User: The target is a putative DNA-binding protein from Nocardia farcinica.

Target sequence: MAWRRKNPERDLNWAVSQEVIKARDSAGLTQREVWEALGLTDKTRNSYLRLEYSETLWSVEKLDAVARVLHTTASTLLAAAEVRVRNETGTDDPPNDQWIAALTGQ

Starting minibinder: PSPEEIALMKDVHRLSILERINRELSPIAAATGSRLWRRYLRLIRRTIRILEPRIARARARRA

This is the structural model for those sequences.
Amino acid sequence: MAWRRKNPERDLNWAVSQEVIKARDSAGLTQREVWEALGLTDKTRNSYLRLEYSETLWSVEKLDAVARVLHTTASTLLAAAEVRVRNETGTDDPPNDQWIAALTGQ
Amino acid sequence: PSPEEIALMKDVHRLSILERINRELSPIAAATGSRLWRRYLRLIRRTIRILEPRIARARARRA
Repeated sequence: MAWRRKNPERDLNWAVSQEVIKARDSAGLTQREVWEALGLTDKTRNSYLRLEYSETLWSVEKLDAVARVLHTTASTLLAAAEVRVRNETGTDDPPNDQWIAALTGQ
Repeated sequence: PSPEEIALMKDVHRLSILERINRELSPIAAATGSRLWRRYLRLIRRTIRILEPRIARARARRA
């Protein structure tokens, strides 16, 4: 079985996924329409779906590509996600090193 | 394209996205005082500083 995040915390990666779902609903798009616009197929759709479910980590490239399909920007999604994390956790905890490496490609 | 060309293209693409995020979120971080965003922007800027010379060296090798 491919590696997935077990019990995902309500962290920034989760919040980005929630903002992507919200933006997809606002755009009136299905999950299929999104992964097809990304150039994925039924065989490769999990590359998108695992991101939407916060089972894998976003990178800036993946977020930029999805944001374009959803008629928004990576910056808008990240800003909204940060607000969501603050509202859900009430904390300003340091970022997860693994997530930062994934997001920036380090 | 060669593996070297693919790697250069990926670095250039990532740099452009990081520069856009830095430009767009810096005013928000400054206005809100969010420690989370100040930390993230610091890390984004560090990554930009790593990518710029790496891209420059790759382009020089190809010239």

All structures and outcomes here are computed predictions of the interface, not measurements.

What does R39Y do to the binder?

Reply: Predicted affinity is essentially unchanged. Arg39, in the binder's second helix, lies against the target's loop residues Pro94 and Pro95. Tyrosine keeps the Pro94 contact and exchanges Pro95 for a hydrogen bond to Asp97, apparently an even trade. The starting design remains the reference.

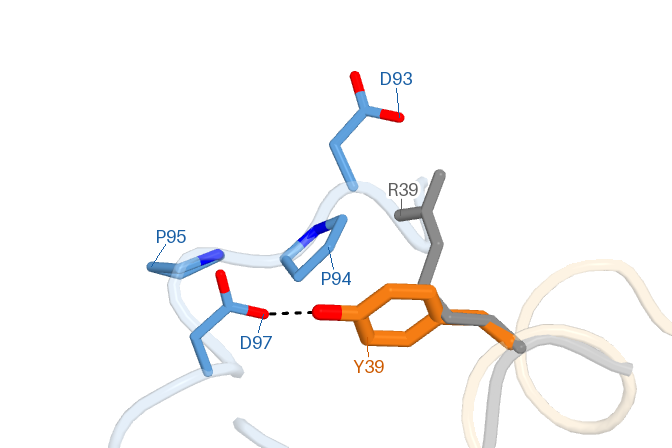
R39Y near target Pro94, Pro95 and Asp97, with the old side chain gray, the new one orange and target residues blue. Dashes in these pictures mark polar contacts in a single prediction; a bond that most other predictions lack is treated as absent in the text.

User: What about R14M/R39M?

Reply: Predicted affinity falls sharply, and the mutant cannot be placed reliably. Arg14, in the binder's first helix, forms a salt bridge with target Glu61 and a hydrogen bond to the Gly105 backbone. Methionine's side chain can do neither. Since position 39 tolerates tyrosine, position 14 is the likelier cause.

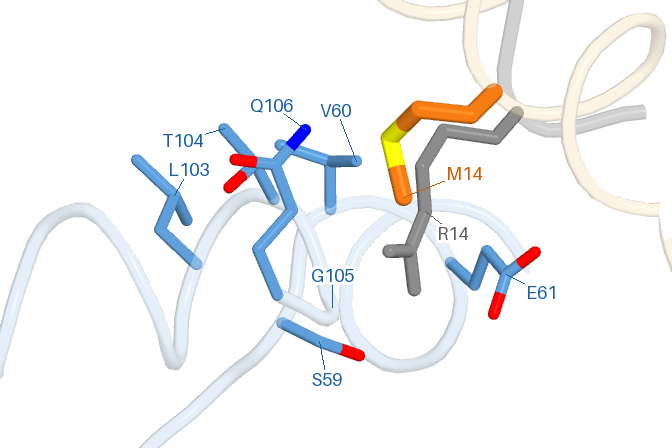
R14M beside target Glu61, Thr104 and Gly105.

User: And I17T/I28R?

Reply: This mutant is predicted to bind far more weakly, with an uncertain binding mode. In the first helix, binder Ile17 rests against target Val60, Glu61 and Asp64, while Ile28 only grazes Ala79. Smaller, polar threonine may weaken the packing, though the new arginine could also contribute.

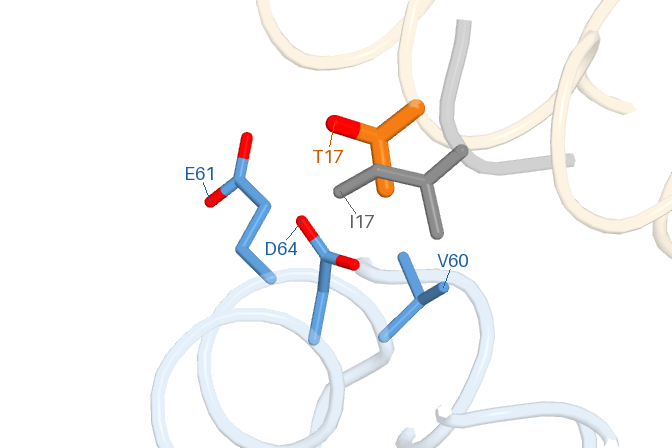
I17T beside target Val60, Glu61 and Asp64.

User: How does L18E/E24R/L36T fare?

Reply: It is far inferior by the score, and no dependable complex emerges. In the reference, binder Leu18 covers target Val60, Glu24 hydrogen-bonds to Ser75, and Leu36 lies against Glu82. Placing a charge beside valine, reversing another charge and shortening a leucine could each hurt.

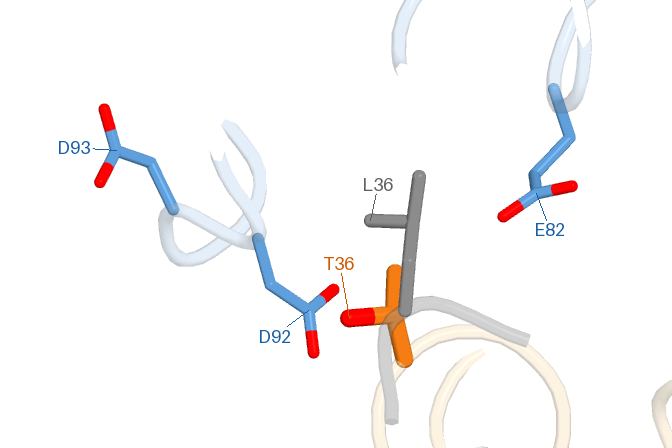
L36T near target Glu82 and Asp92, with the mutant laid onto the reference pose.

User: What happens with R39K?

Reply: Predicted affinity holds steady, and the reference stays. The binder's lysine only brushes target Pro94, so arginine's fuller contact with Pro94 and Pro95 seems to add little.

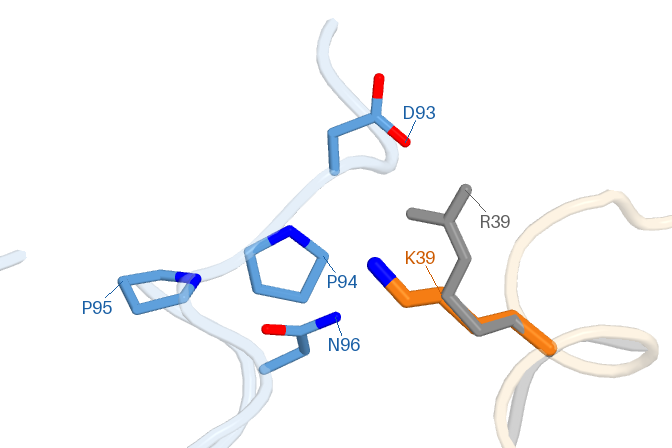
R39K beside target Pro94 and Pro95.

User: What does R14K/Y40F do?

Reply: Predicted affinity rises, and this mutant becomes the reference. Binder Lys14 keeps the salt bridge to target Glu61 and touches Val60 instead of Thr104 and Gly105. In the second helix, Tyr40 contacts target Pro95, Trp99 and Ile100, whereas Phe40 meets Leu78 and Leu103, nonpolar partners that suit its ring. Binder Leu36 also reaches target Leu12, and Arg39 pairs with Asp93, while the His13–Glu61 and Thr47–Gln106 binder–target contacts lapse. Neither substitution can take sole credit.

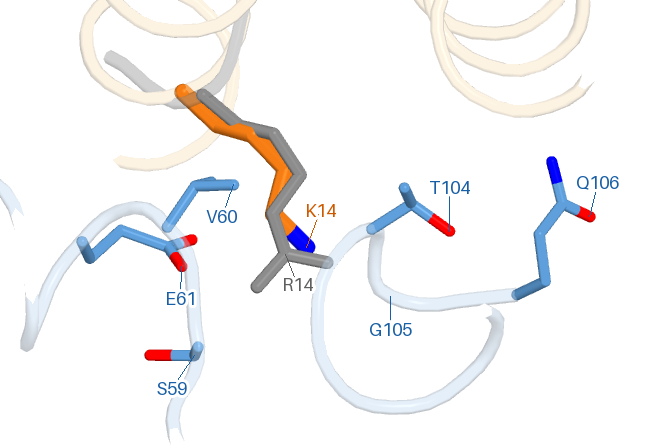
R14K beside target Val60, Glu61 and Gly105.

User: And I28M on that background?

Reply: Predicted affinity hardly moves, so isoleucine stays. The longer methionine makes fuller contact with target Ala79, and binder Arg39 gains Ile100, but Leu36 loses target Leu12. These shifts may cancel out.

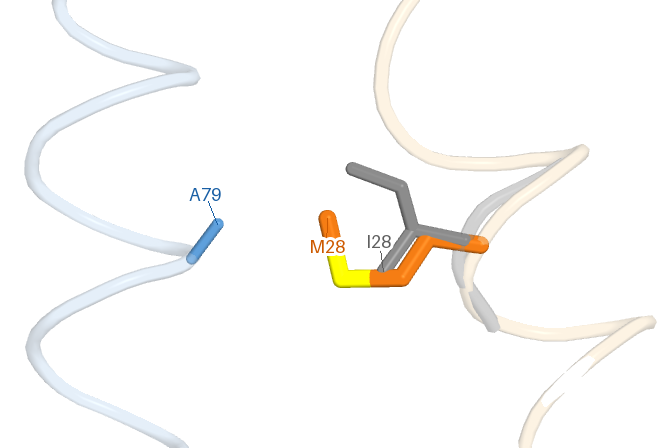
I28M beside target Ala79.

User: What about G33E/S34Y/R46Y?

Reply: Predicted affinity decreases steeply, leaving no trustworthy placement. In the loop between the binder's helices, Gly33 sits near target Asp92 and Ser34 hydrogen-bonds to Glu82. Glutamate could be repelled there, and tyrosine may be too bulky to replace serine. Binder Arg46 only skims target Gln106, which makes the loop the stronger suspect.

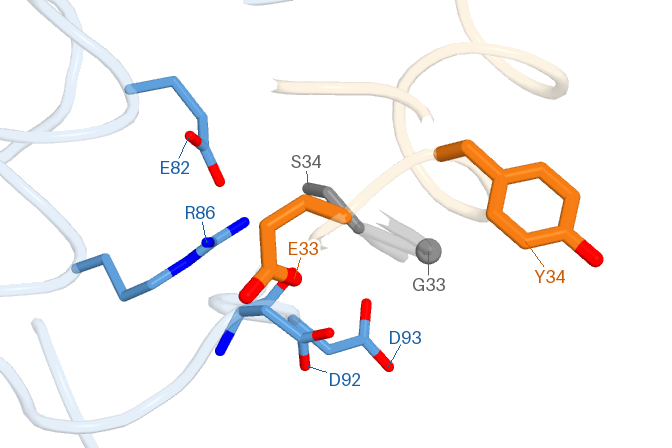
S34Y and G33E near target Glu82 and Asp92, with the mutant laid onto the reference pose.

User: How does E24D/W37Y/I44V compare?

Reply: It is predicted to bind more tightly and takes over as the reference. Binder Asp24 preserves the hydrogen bond to target Ser75. In the second helix, Trp37 lies across target Leu78, Ala79 and Glu82; tyrosine keeps Glu82 and hydrogen-bonds to the Ala79 backbone. Binder position 44 stays marginal to Thr104. Binder Leu36 gains target Val85 and Trp99, so closer nonpolar packing may explain the combined benefit.

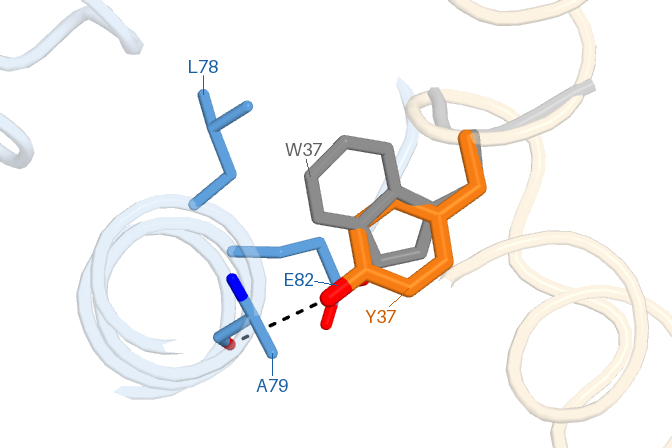
W37Y beside target Leu78, Ala79 and Glu82.

User: What follows from K14Q/R20W/L36A?

Reply: Predicted affinity falls a long way, and the mutant's position is unresolved. The substitutions remove the charges that pair binder Lys14 with target Glu61 and Arg20 with Asp64. Alanine also lacks Leu36's reach toward target Val85, Pro94 and Trp99. Their separate costs are unknown.

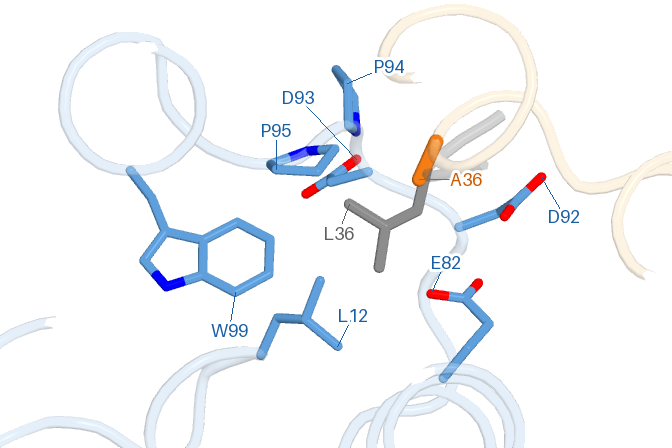
L36A near target Glu82, Pro94 and Trp99.

User: And Y37L?

Reply: Predicted affinity increases, making this the new reference. Leucine keeps the contact with target Glu82 but gives up the hydrogen bond to Ala79, while binder Arg35 gains a salt bridge to Asp92. That hydrogen bond appears dispensable, and a smaller side chain may let the neighboring residues settle better.

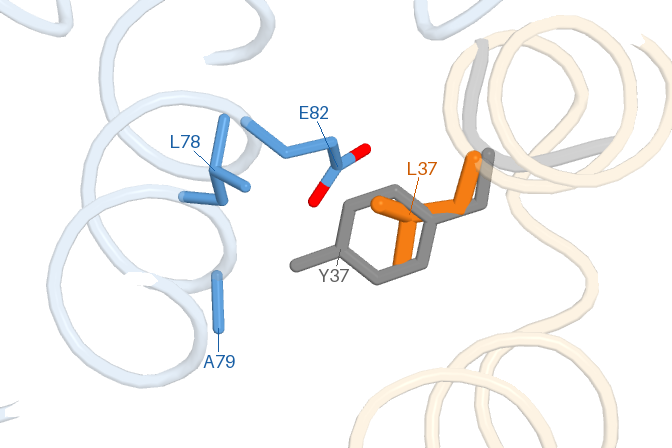
Y37L beside target Ala79 and Glu82.

User: What does D24E do?

Reply: The score is about level, so aspartate stays. Either acid hydrogen-bonds to target Ser75, and new contacts from binder Ile21 to Ala74 and from Ser34 to Glu82 bring no clear gain. The earlier shortening at position 24 therefore probably contributes little.

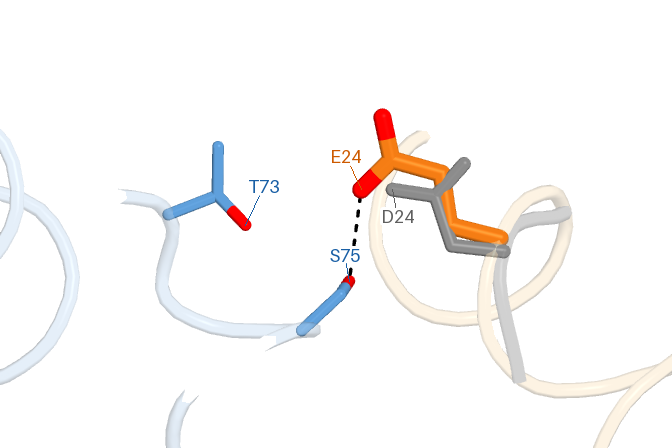
D24E beside target Thr73 and Ser75.

User: What about I17E/R35Y/R39K?

Reply: The mutant is predicted to bind much more weakly, without a credible arrangement on the target. Glutamate replaces binder Ile17 beside acidic target Glu61 and Asp64, inviting repulsion. Tyrosine cannot reproduce binder Arg35's salt bridges to Asp92 and Asp93. R39K keeps its charge and is neutral in the starting design, so the other two substitutions look more responsible.

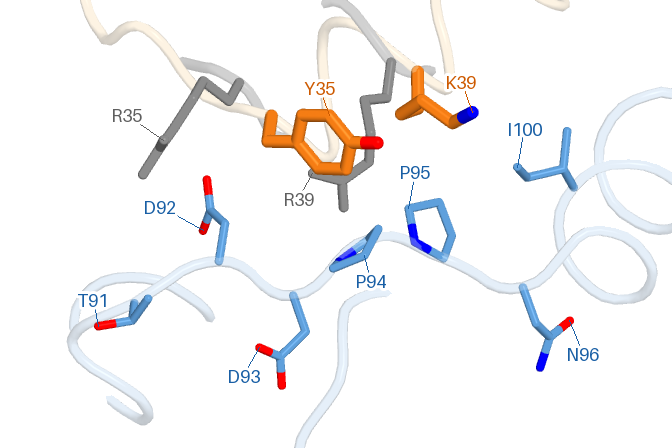
R35Y and R39K near target Asp92, Asp93 and Pro94.

User: How does R20A/L25F fare?

Reply: It is greatly inferior by the score, and its docking is uncertain. In the first helix, alanine removes binder Arg20's salt bridge to target Asp64. Binder Leu25 fits against target Ser75, Leu78 and Ala79, where a rigid phenyl ring may be too large. This mutant alone cannot separate the two effects.

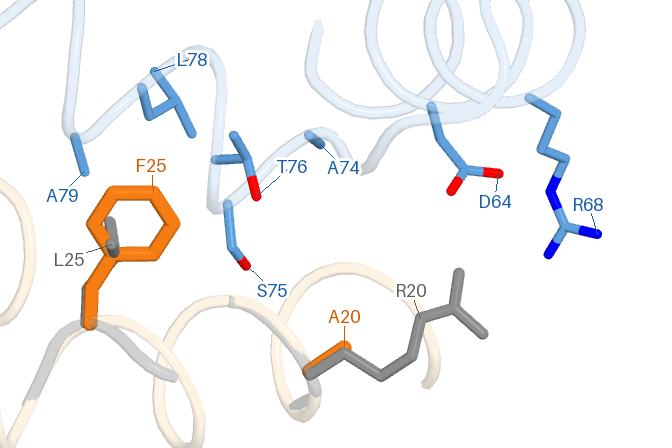
L25F and R20A near target Asp64, Ser75, Leu78 and Ala79, with the mutant laid onto the reference pose.

User: And R20E/I21L?

Reply: Predicted affinity is much the same, and the reference stands. Binder Glu20 loses the salt bridge and faces a like charge in target Asp64, but avoids arginine's repulsion from Arg68. Binder Leu21 retains target Val60 and Leu78 and adds Ala74 and Ser75. Unless that packing compensates, the salt bridge matters little, which points toward L25F in the previous mutant.

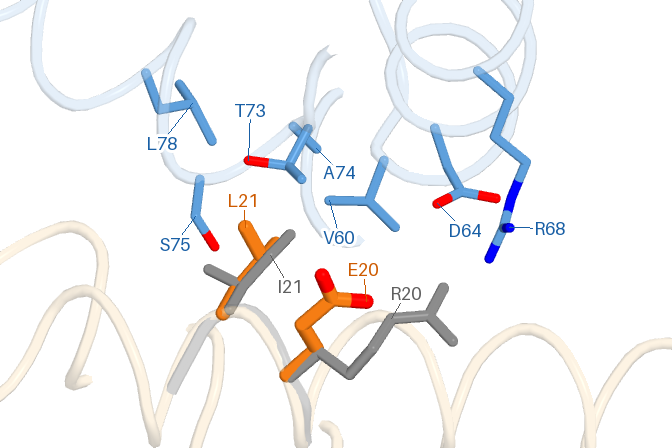
I21L and R20E near target Val60, Asp64, Arg68 and Leu78.

User: What does R20K/R39K/F40Y do?

Reply: Predicted affinity neither rises nor falls appreciably, so the reference is kept. Binder Lys20 leaves target Asp64 for Thr73, and Lys39 still pairs with Asp93. Binder Tyr40 preserves phenylalanine's contacts, adding target Trp99 and a hydrogen bond to the Leu103 backbone, while Ile21 loses Val60. Either aromatic ring seems acceptable here.

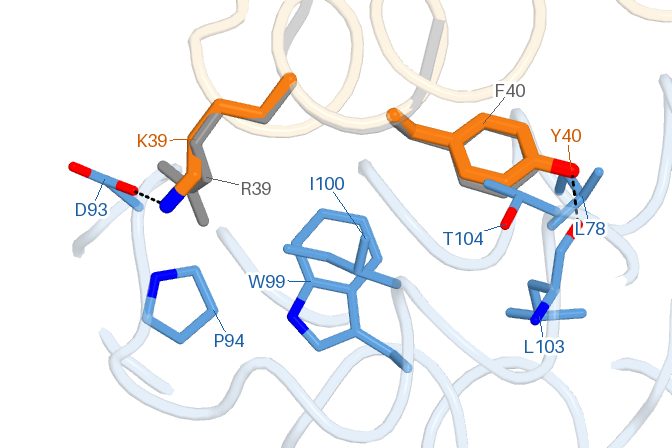
F40Y and R39K near target Leu78, Asp93, Trp99 and Leu103.

User: Which design is best overall, and what does this target want?

Reply: The best carries R14K/E24D/W37L/Y40F/I44V. It is predicted to bind far more tightly than the start, with a confidently modelled interface.

Its sequence: PSPEEIALMKDVHKLSILERINRDLSPIAAATGSRLLRRFLRLVRRTIRILEPRIARARARRA

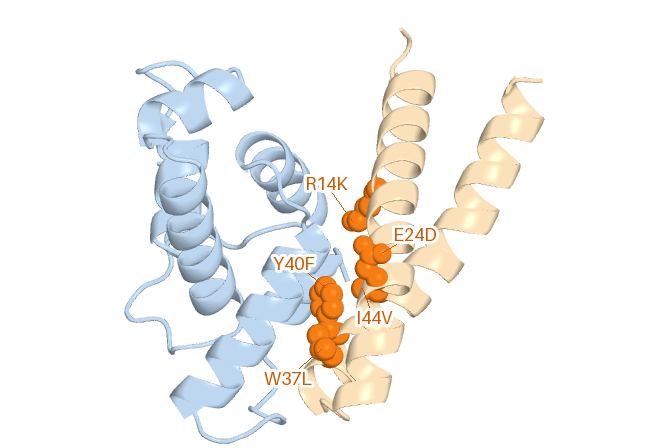
The whole final complex, with the target pale blue, the binder pale orange and side chains that differ from the start as orange spheres.

The predictions favor a nonpolar core flanked by polar contacts. On the binder's first helix, that means aliphatic residues at 17, 18, 21 and 25 against target Val60 and Leu78, a positive charge at 14 for Glu61, and either acid at 24 for Ser75. In the loop, Ser34 hydrogen-bonds to target Glu82.

On the second helix, they favor Arg35 for target Asp92 and Asp93, Leu36 against Val85 and Trp99, leucine rather than an aromatic at 37, and phenylalanine or tyrosine at 40 against Leu78 and Leu103. Binder positions 20, 28 and 39 each accept some variation.

They disfavor neutralizing 14 or 35, making 17 or 18 polar, shrinking 36, and adding bulk at 25 or in the loop. These warnings are inferences, because each comes from mutants with several substitutions.